The target, LexA repressor 2 from Xanthomonas campestris pv. campestris: MGLTDTQQAILALIAERIETDGVPPSQTEIARAFGFKGVRAAQYHLEALEQAGAIRRVPGQARGIRLAGAAAHARAAPAEEPVRDDVLRLPVLGRVAAGLPIGADIGSDDFVVLDRVFFSPSPDYLLKVQGDSMRDEGIFNGDLIGVHRTRDARSGQIVVARIDEEITVKLLKIGKDRIRLLPRNPDYAPIEVLPDQDFAIEGLYCGLLRPNR

The starting design, a 74-residue minibinder: DDDDDMSISEYLEYQARQLLEALATGGPPRPYLDRLEAFMSRRQARFFRRLLRAFRRGRASAEAVIAFVRRLSR

The site spans target residues 151 to 201, so any residue numbered 74 or lower below is the binder's. The target's strands offer hydrophobic side chains, including Ile174, Ile179 and Phe199, beside loops rich in charge. The binder meets them with an acidic N-terminal loop and its first two helices. All structures and binding effects here are computed estimates that experiments would have to confirm. Each mutant is made from, and compared with, the working design, meaning the best so far.

M6Q, M40A and S73Q together are predicted to make the binder far less potent. Gln6 keeps methionine's contacts with target Ser155 and Ile174, position 40 still only grazes the target, and Gln73 settles against Arg151 and Asp152. A polar amide may suit Ile174 poorly, but binder Asp2 also loses its salt bridge to Arg178, so the cause is uncertain.

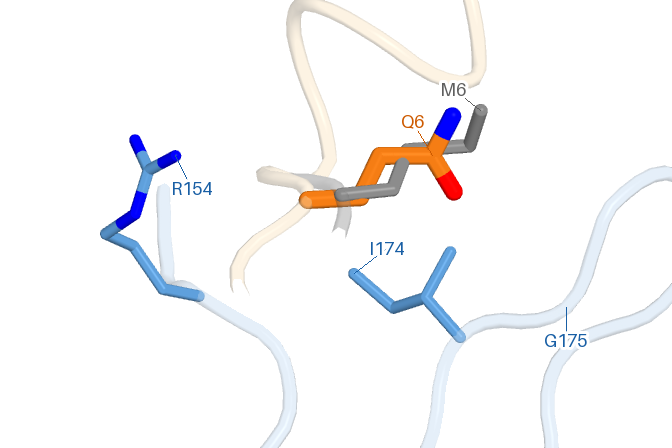
M6Q beside target Arg154, Ile174 and Gly175, with the old side chain gray, the new one orange and target residues blue. In every panel, a dashed line is a polar contact in that particular model; the description keeps to bonds found in a majority of the models.

Y11F with S73R leaves the modelled binder less sticky. Phe11 lacks tyrosine's hydroxyl but touches the whole stretch from Ile174 to Ile179, and Arg73 hydrogen-bonds to the Arg151 backbone. Losses in the binder's loop may outweigh these gains: Asp2 leaves Arg178, and Asp4 loses its backbone bond to Ile174.

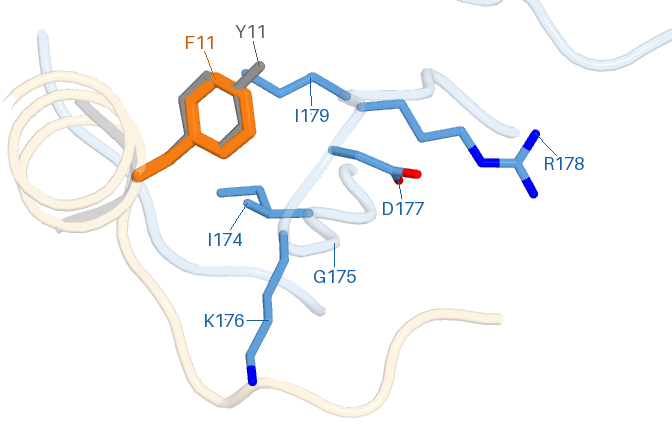
Y11F beside the target stretch from Ile174 to Ile179.

With S7K and M40R, the complex is expected to form less readily. Ser7 rests against target Arg154, and lysine there gains a salt bridge to Asp152 but brings a positive charge close to that arginine. Repulsion is one plausible cost, although Arg40, which has no stable target contact, could also contribute.

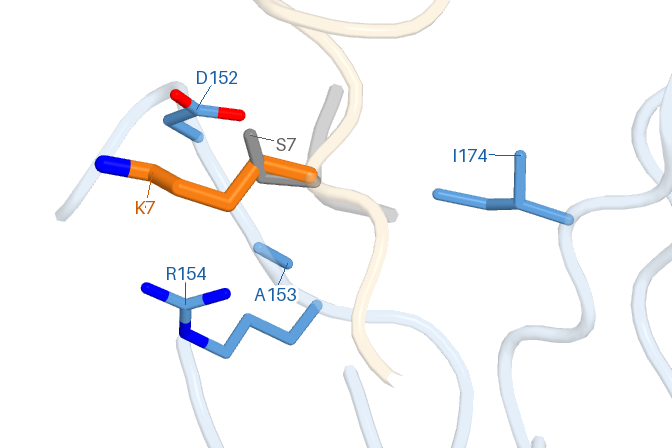
S7K near target Asp152, Ala153 and Arg154.

If tested, the mutant carrying D1M, M6Y and D34V is predicted to come out far behind the working design. Tyr6 adds backbone bonds and reaches Gly175 and Lys176, and Val34 leans on Pro195. However, Met1 cannot keep aspartate's salt bridge to Arg178, and binder Asp5 loses its bridge to Arg154. The added packing may not repay those losses.

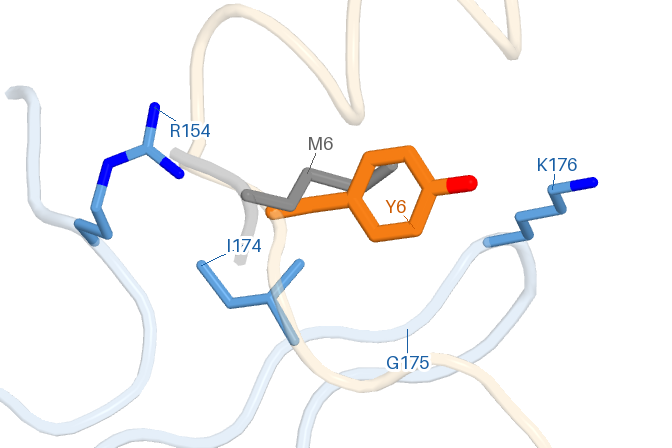
M6Y near target Ile174, Gly175 and Lys176.

M6L alone may make the binder slightly more potent, by prediction. Leucine stays on Ile174, extends to Gly175 and Lys176, and adds a backbone bond with Ile174, perhaps seating the loop more snugly. Tyr6 makes the same contacts in the previous mutant, so these alone guarantee nothing. M6L joins the working design.

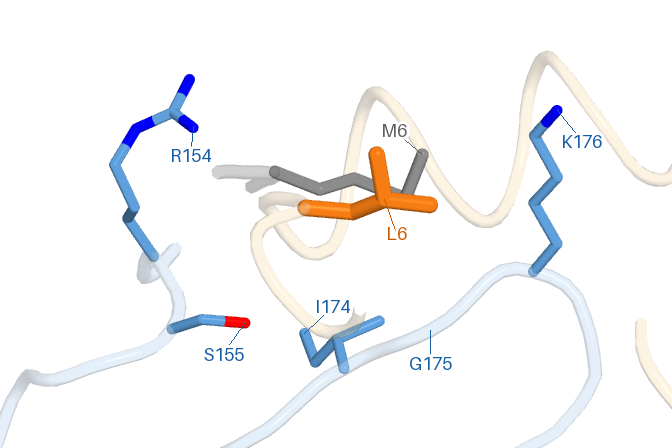
M6L near target Ser155, Ile174, Gly175 and Lys176.

F39W leaves the modelled binder about as sticky as before. Phenylalanine in helix 2 touches both Ile179 and Phe199, whereas the bulkier tryptophan keeps only Phe199. New bonds elsewhere, including a salt bridge from binder Asp2 to Lys173, may compensate. Phe39 stays.

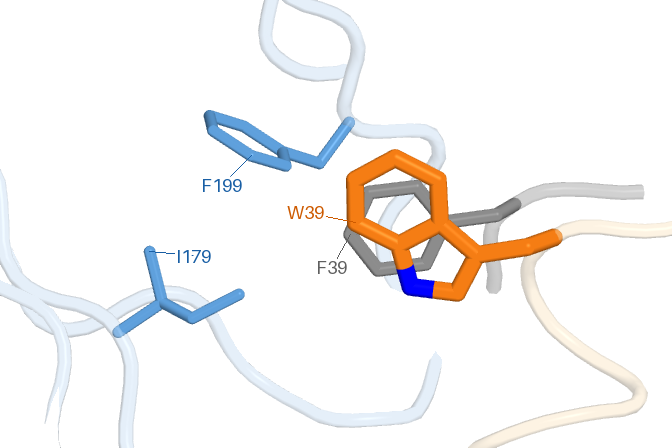
F39W beside target Ile179 and Phe199.

If the binder takes D4M and Y11F, its complex is predicted to form less readily. In the working design, Asp4 pairs with target Arg178 and Arg180, which uncharged methionine cannot do. Phe11 again broadens its contacts, while Leu6 loses some backbone bonds. The missing charge is a reasonable suspect, but so is the missing tyrosine hydroxyl.

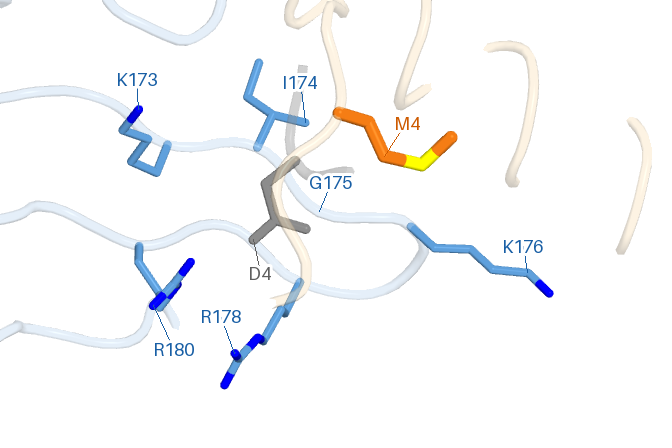
D4M near target Lys173, Lys176, Arg178 and Arg180.

Q15T with R35K is expected to finish behind the working design. Gln15 hydrogen-bonds to the Lys176 backbone, and Arg35 holds Asp177 by both backbone and side chain. The shorter threonine loses contact, and lysine, though still positive, only brushes this target loop. Reach and hydrogen-bond geometry seem to matter more here than charge.

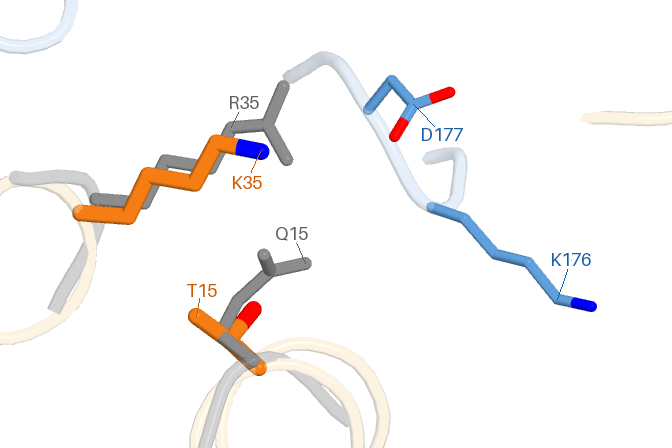
R35K and Q15T beside target Lys176 and Asp177.

Y11D is predicted to render the binder far less potent. Tyrosine lies across Ile174, Lys176 and Ile179, but aspartate touches only Ile174, and the binder shifts on the target. This lone substitution isolates the position: a small, charged side chain is probably a poor replacement for a ring covering hydrophobic surface.

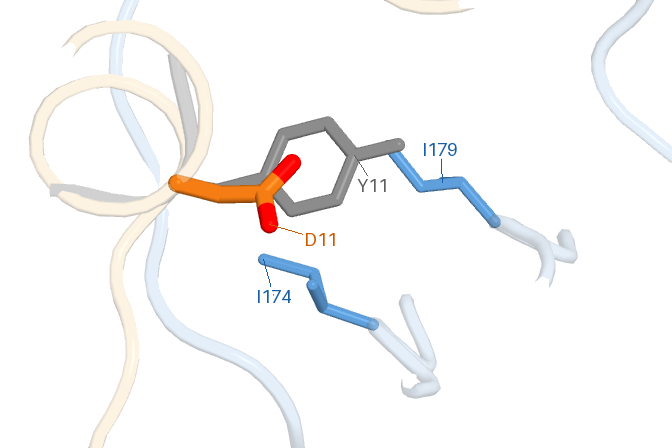
Y11D beside target Ile174 and Ile179, with the old binder overlaid on the new pose.

D4W and R74E make the binder less sticky in the model. Trp4 rests on Lys176 but gives up aspartate's salt bridges to Arg178 and Arg180, while position 74 stays at the fringe near Arg151. As with Met4, backbone bonds from Leu6 are lost, suggesting that a hydrophobic residue here unsettles the loop.

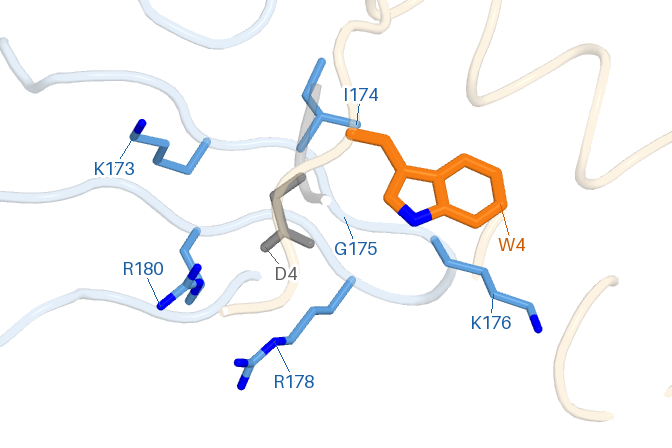
D4W near target Lys173, Lys176, Arg178 and Arg180.

With S7Y and A38H, the complex is computed to form less readily. Tyr7 spreads from Arg154 onto Asp152 and Ala153. His38 replaces alanine's glancing contacts with packing against Val193 and Pro195 and bonds to the Gln197 and Phe199 backbones. These gains do not explain the result, though binder Asp4 does lose its hold on Lys173 and Ile174.

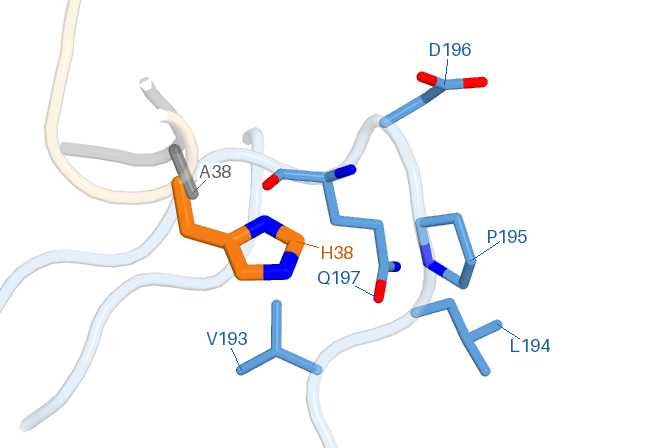
A38H near target Val193, Pro195 and Gln197.

In a test, D5W with I8A would be expected to fall far behind the working design. No reliable bound arrangement emerges, so only the old contacts can guide us. Asp5 bonds through its backbone to Arg154 and Ile174, and Ile8 nestles against Asp152, Ile174 and Ile201. Trimming isoleucine to alanine plausibly removes a hydrophobic anchor.

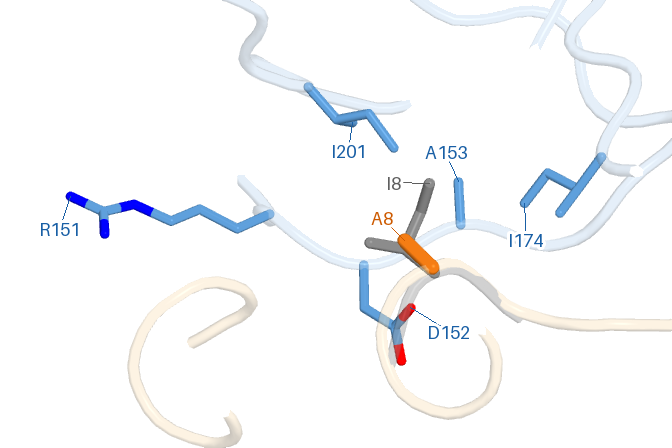
I8A near target Asp152, Ile174 and Ile201, with the old binder overlaid on the new pose.

D4S with L6Y gives a binder of far lower predicted potency. Ser4 loses the salt bridges to Arg178 and Arg180 and hardly meets the target. Tyr6 covers the same residues as leucine but lacks its backbone bond to Ile174. Either substitution could loosen the loop.

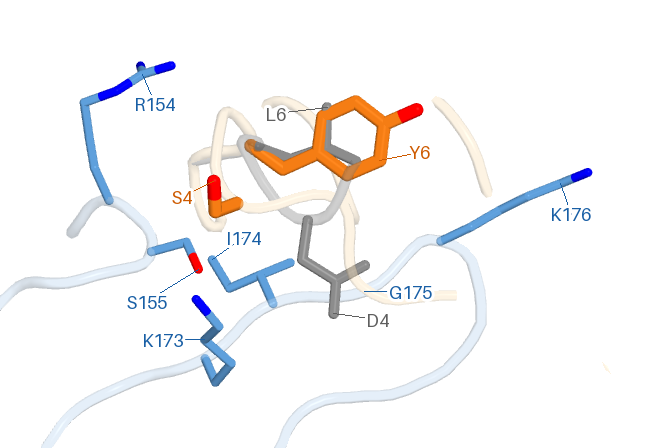
L6Y and D4S near target Ser155, Lys173 and Ile174, with the old binder overlaid on the new pose.

D5W, L72W and S73D render the modelled binder less sticky. Trp5 loses the backbone bond to Ile174, Trp72 gains contact with Arg151 and Asp152, Asp73 withdraws from Asp152, and the binder shifts position. The setback is milder than for D5W with I8A, which hints that losing Ile8 matters in that mutant.

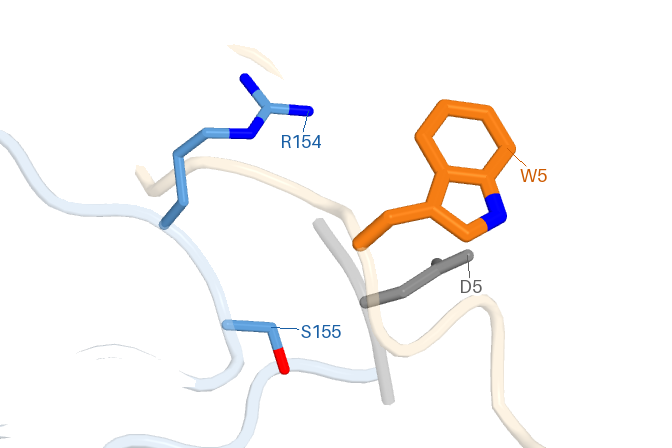
D5W beside target Arg154 and Ser155, with the old binder overlaid on the new pose.

If the binder undergoes L6M, A38P and A45R, its complex is predicted to form more readily. Met6 returns to its original, narrower contacts. Pro38 fits its ring against Val193 and Pro195 and makes a backbone bond with Phe199. Where Ala45 has no lasting contact, Arg45 reaches from helix 3 to the Gln197 backbone and forms a salt bridge with Asp198. The gain probably comes from this edge of the site, though no substitution can be credited alone. All three are carried forward.

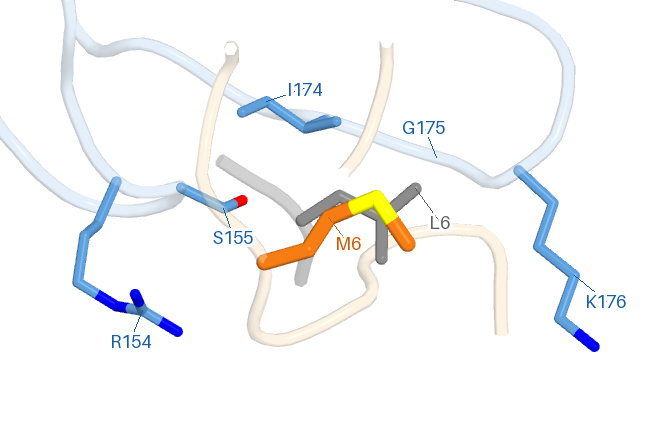
L6M near target Ser155, Ile174, Gly175 and Lys176.

The mutant with D3Y, S7I and Y11I is expected to come out far behind the working design. It cannot be placed on the target with confidence. Tyr3 removes the charge that pairs with Lys173, Ile7 replaces a small polar neighbor of Arg154, and Ile11 removes the ring over Ile174 and Ile179. Any of these could contribute.

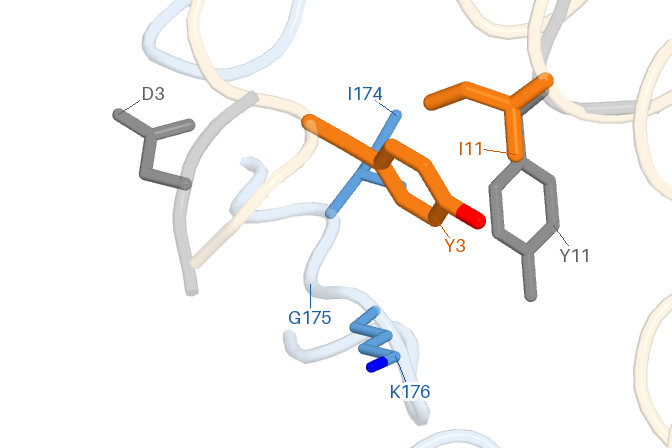
D3Y and Y11I near target Ile174, Gly175 and Lys176, with the old binder overlaid on the new pose.

D4E with R50K is predicted to make the binder slightly more potent. Glutamate keeps aspartate's charge and backbone bond to Ile174, and the longer residue also lies against Gly175 and Lys176. Position 50 has no stable target contact before or after, so Glu4 is the likelier contributor. Both enter the working design.

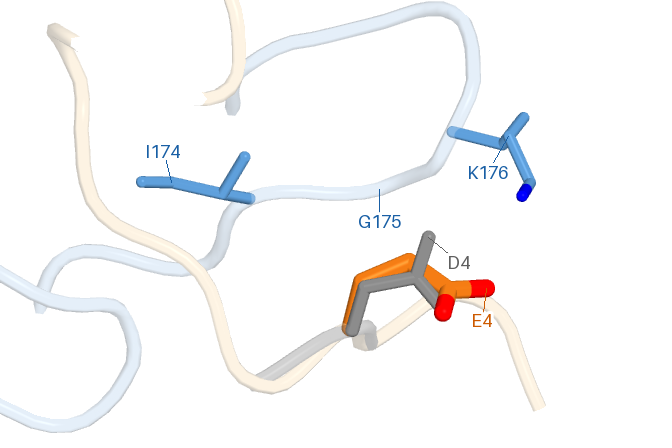
D4E beside target Ile174, Gly175 and Lys176.

D2T, E10R and R35N leave computed stickiness about the same. These positions lose their salt bridges to Arg178, Arg154 and Asp177, respectively. However, Thr2 meets Lys173, Asn35 keeps the hydrogen bond to the Asp177 backbone, and binder Glu4 gains a bridge to Lys173. Some charge pairs thus appear replaceable. The working design is unchanged.

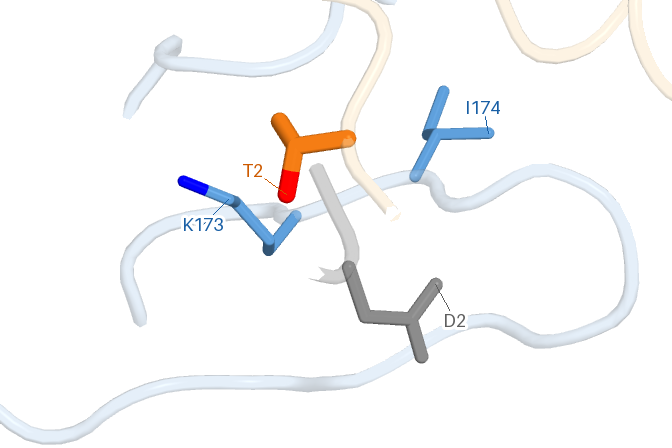
D2T beside target Lys173 and Ile174, with the old binder overlaid on the new pose.

The best design overall carries D4E, A38P, A45R and R50K, and is predicted to bind far better than the start, with a confidently modelled interface: DDDEDMSISEYLEYQARQLLEALATGGPPRPYLDRLEPFMSRRQRRFFRKLLRAFRRGRASAEAVIAFVRRLSR

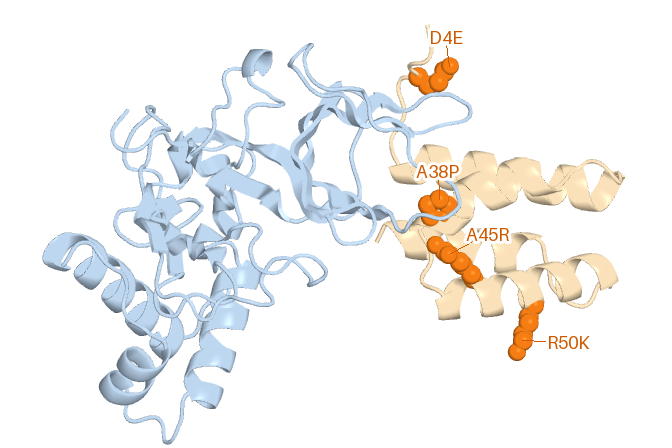
The final complex, with the target pale blue, the binder pale orange and side chains that differ from the start as orange spheres.

The predictions favor a binder that covers the target's hydrophobic strands, with Ile8 on Leu172 and Ile174, Tyr11 on Ile174 and Ile179, and an aromatic residue at 39 on Phe199. The evidence is most direct for Tyr11. In the binder's loop, they favor an acidic residue at 4 and methionine or leucine at 6, with backbone bonds to Ile174 and Ser155. Around this core, they favor side chains at 15 and 35 that can hydrogen-bond to the Lys176 and Asp177 backbones, and Pro38 together with Arg45 along the stretch from Val193 to Phe199.

They disfavor aspartate at 11 and, judging from combined substitutions, a small residue at 8, an uncharged one at 4, glutamine or tyrosine at 6, and larger replacements for Ser7. Bulk added at the rim often brings new contacts without improving predicted binding, so check what each substitution costs the rest of the interface.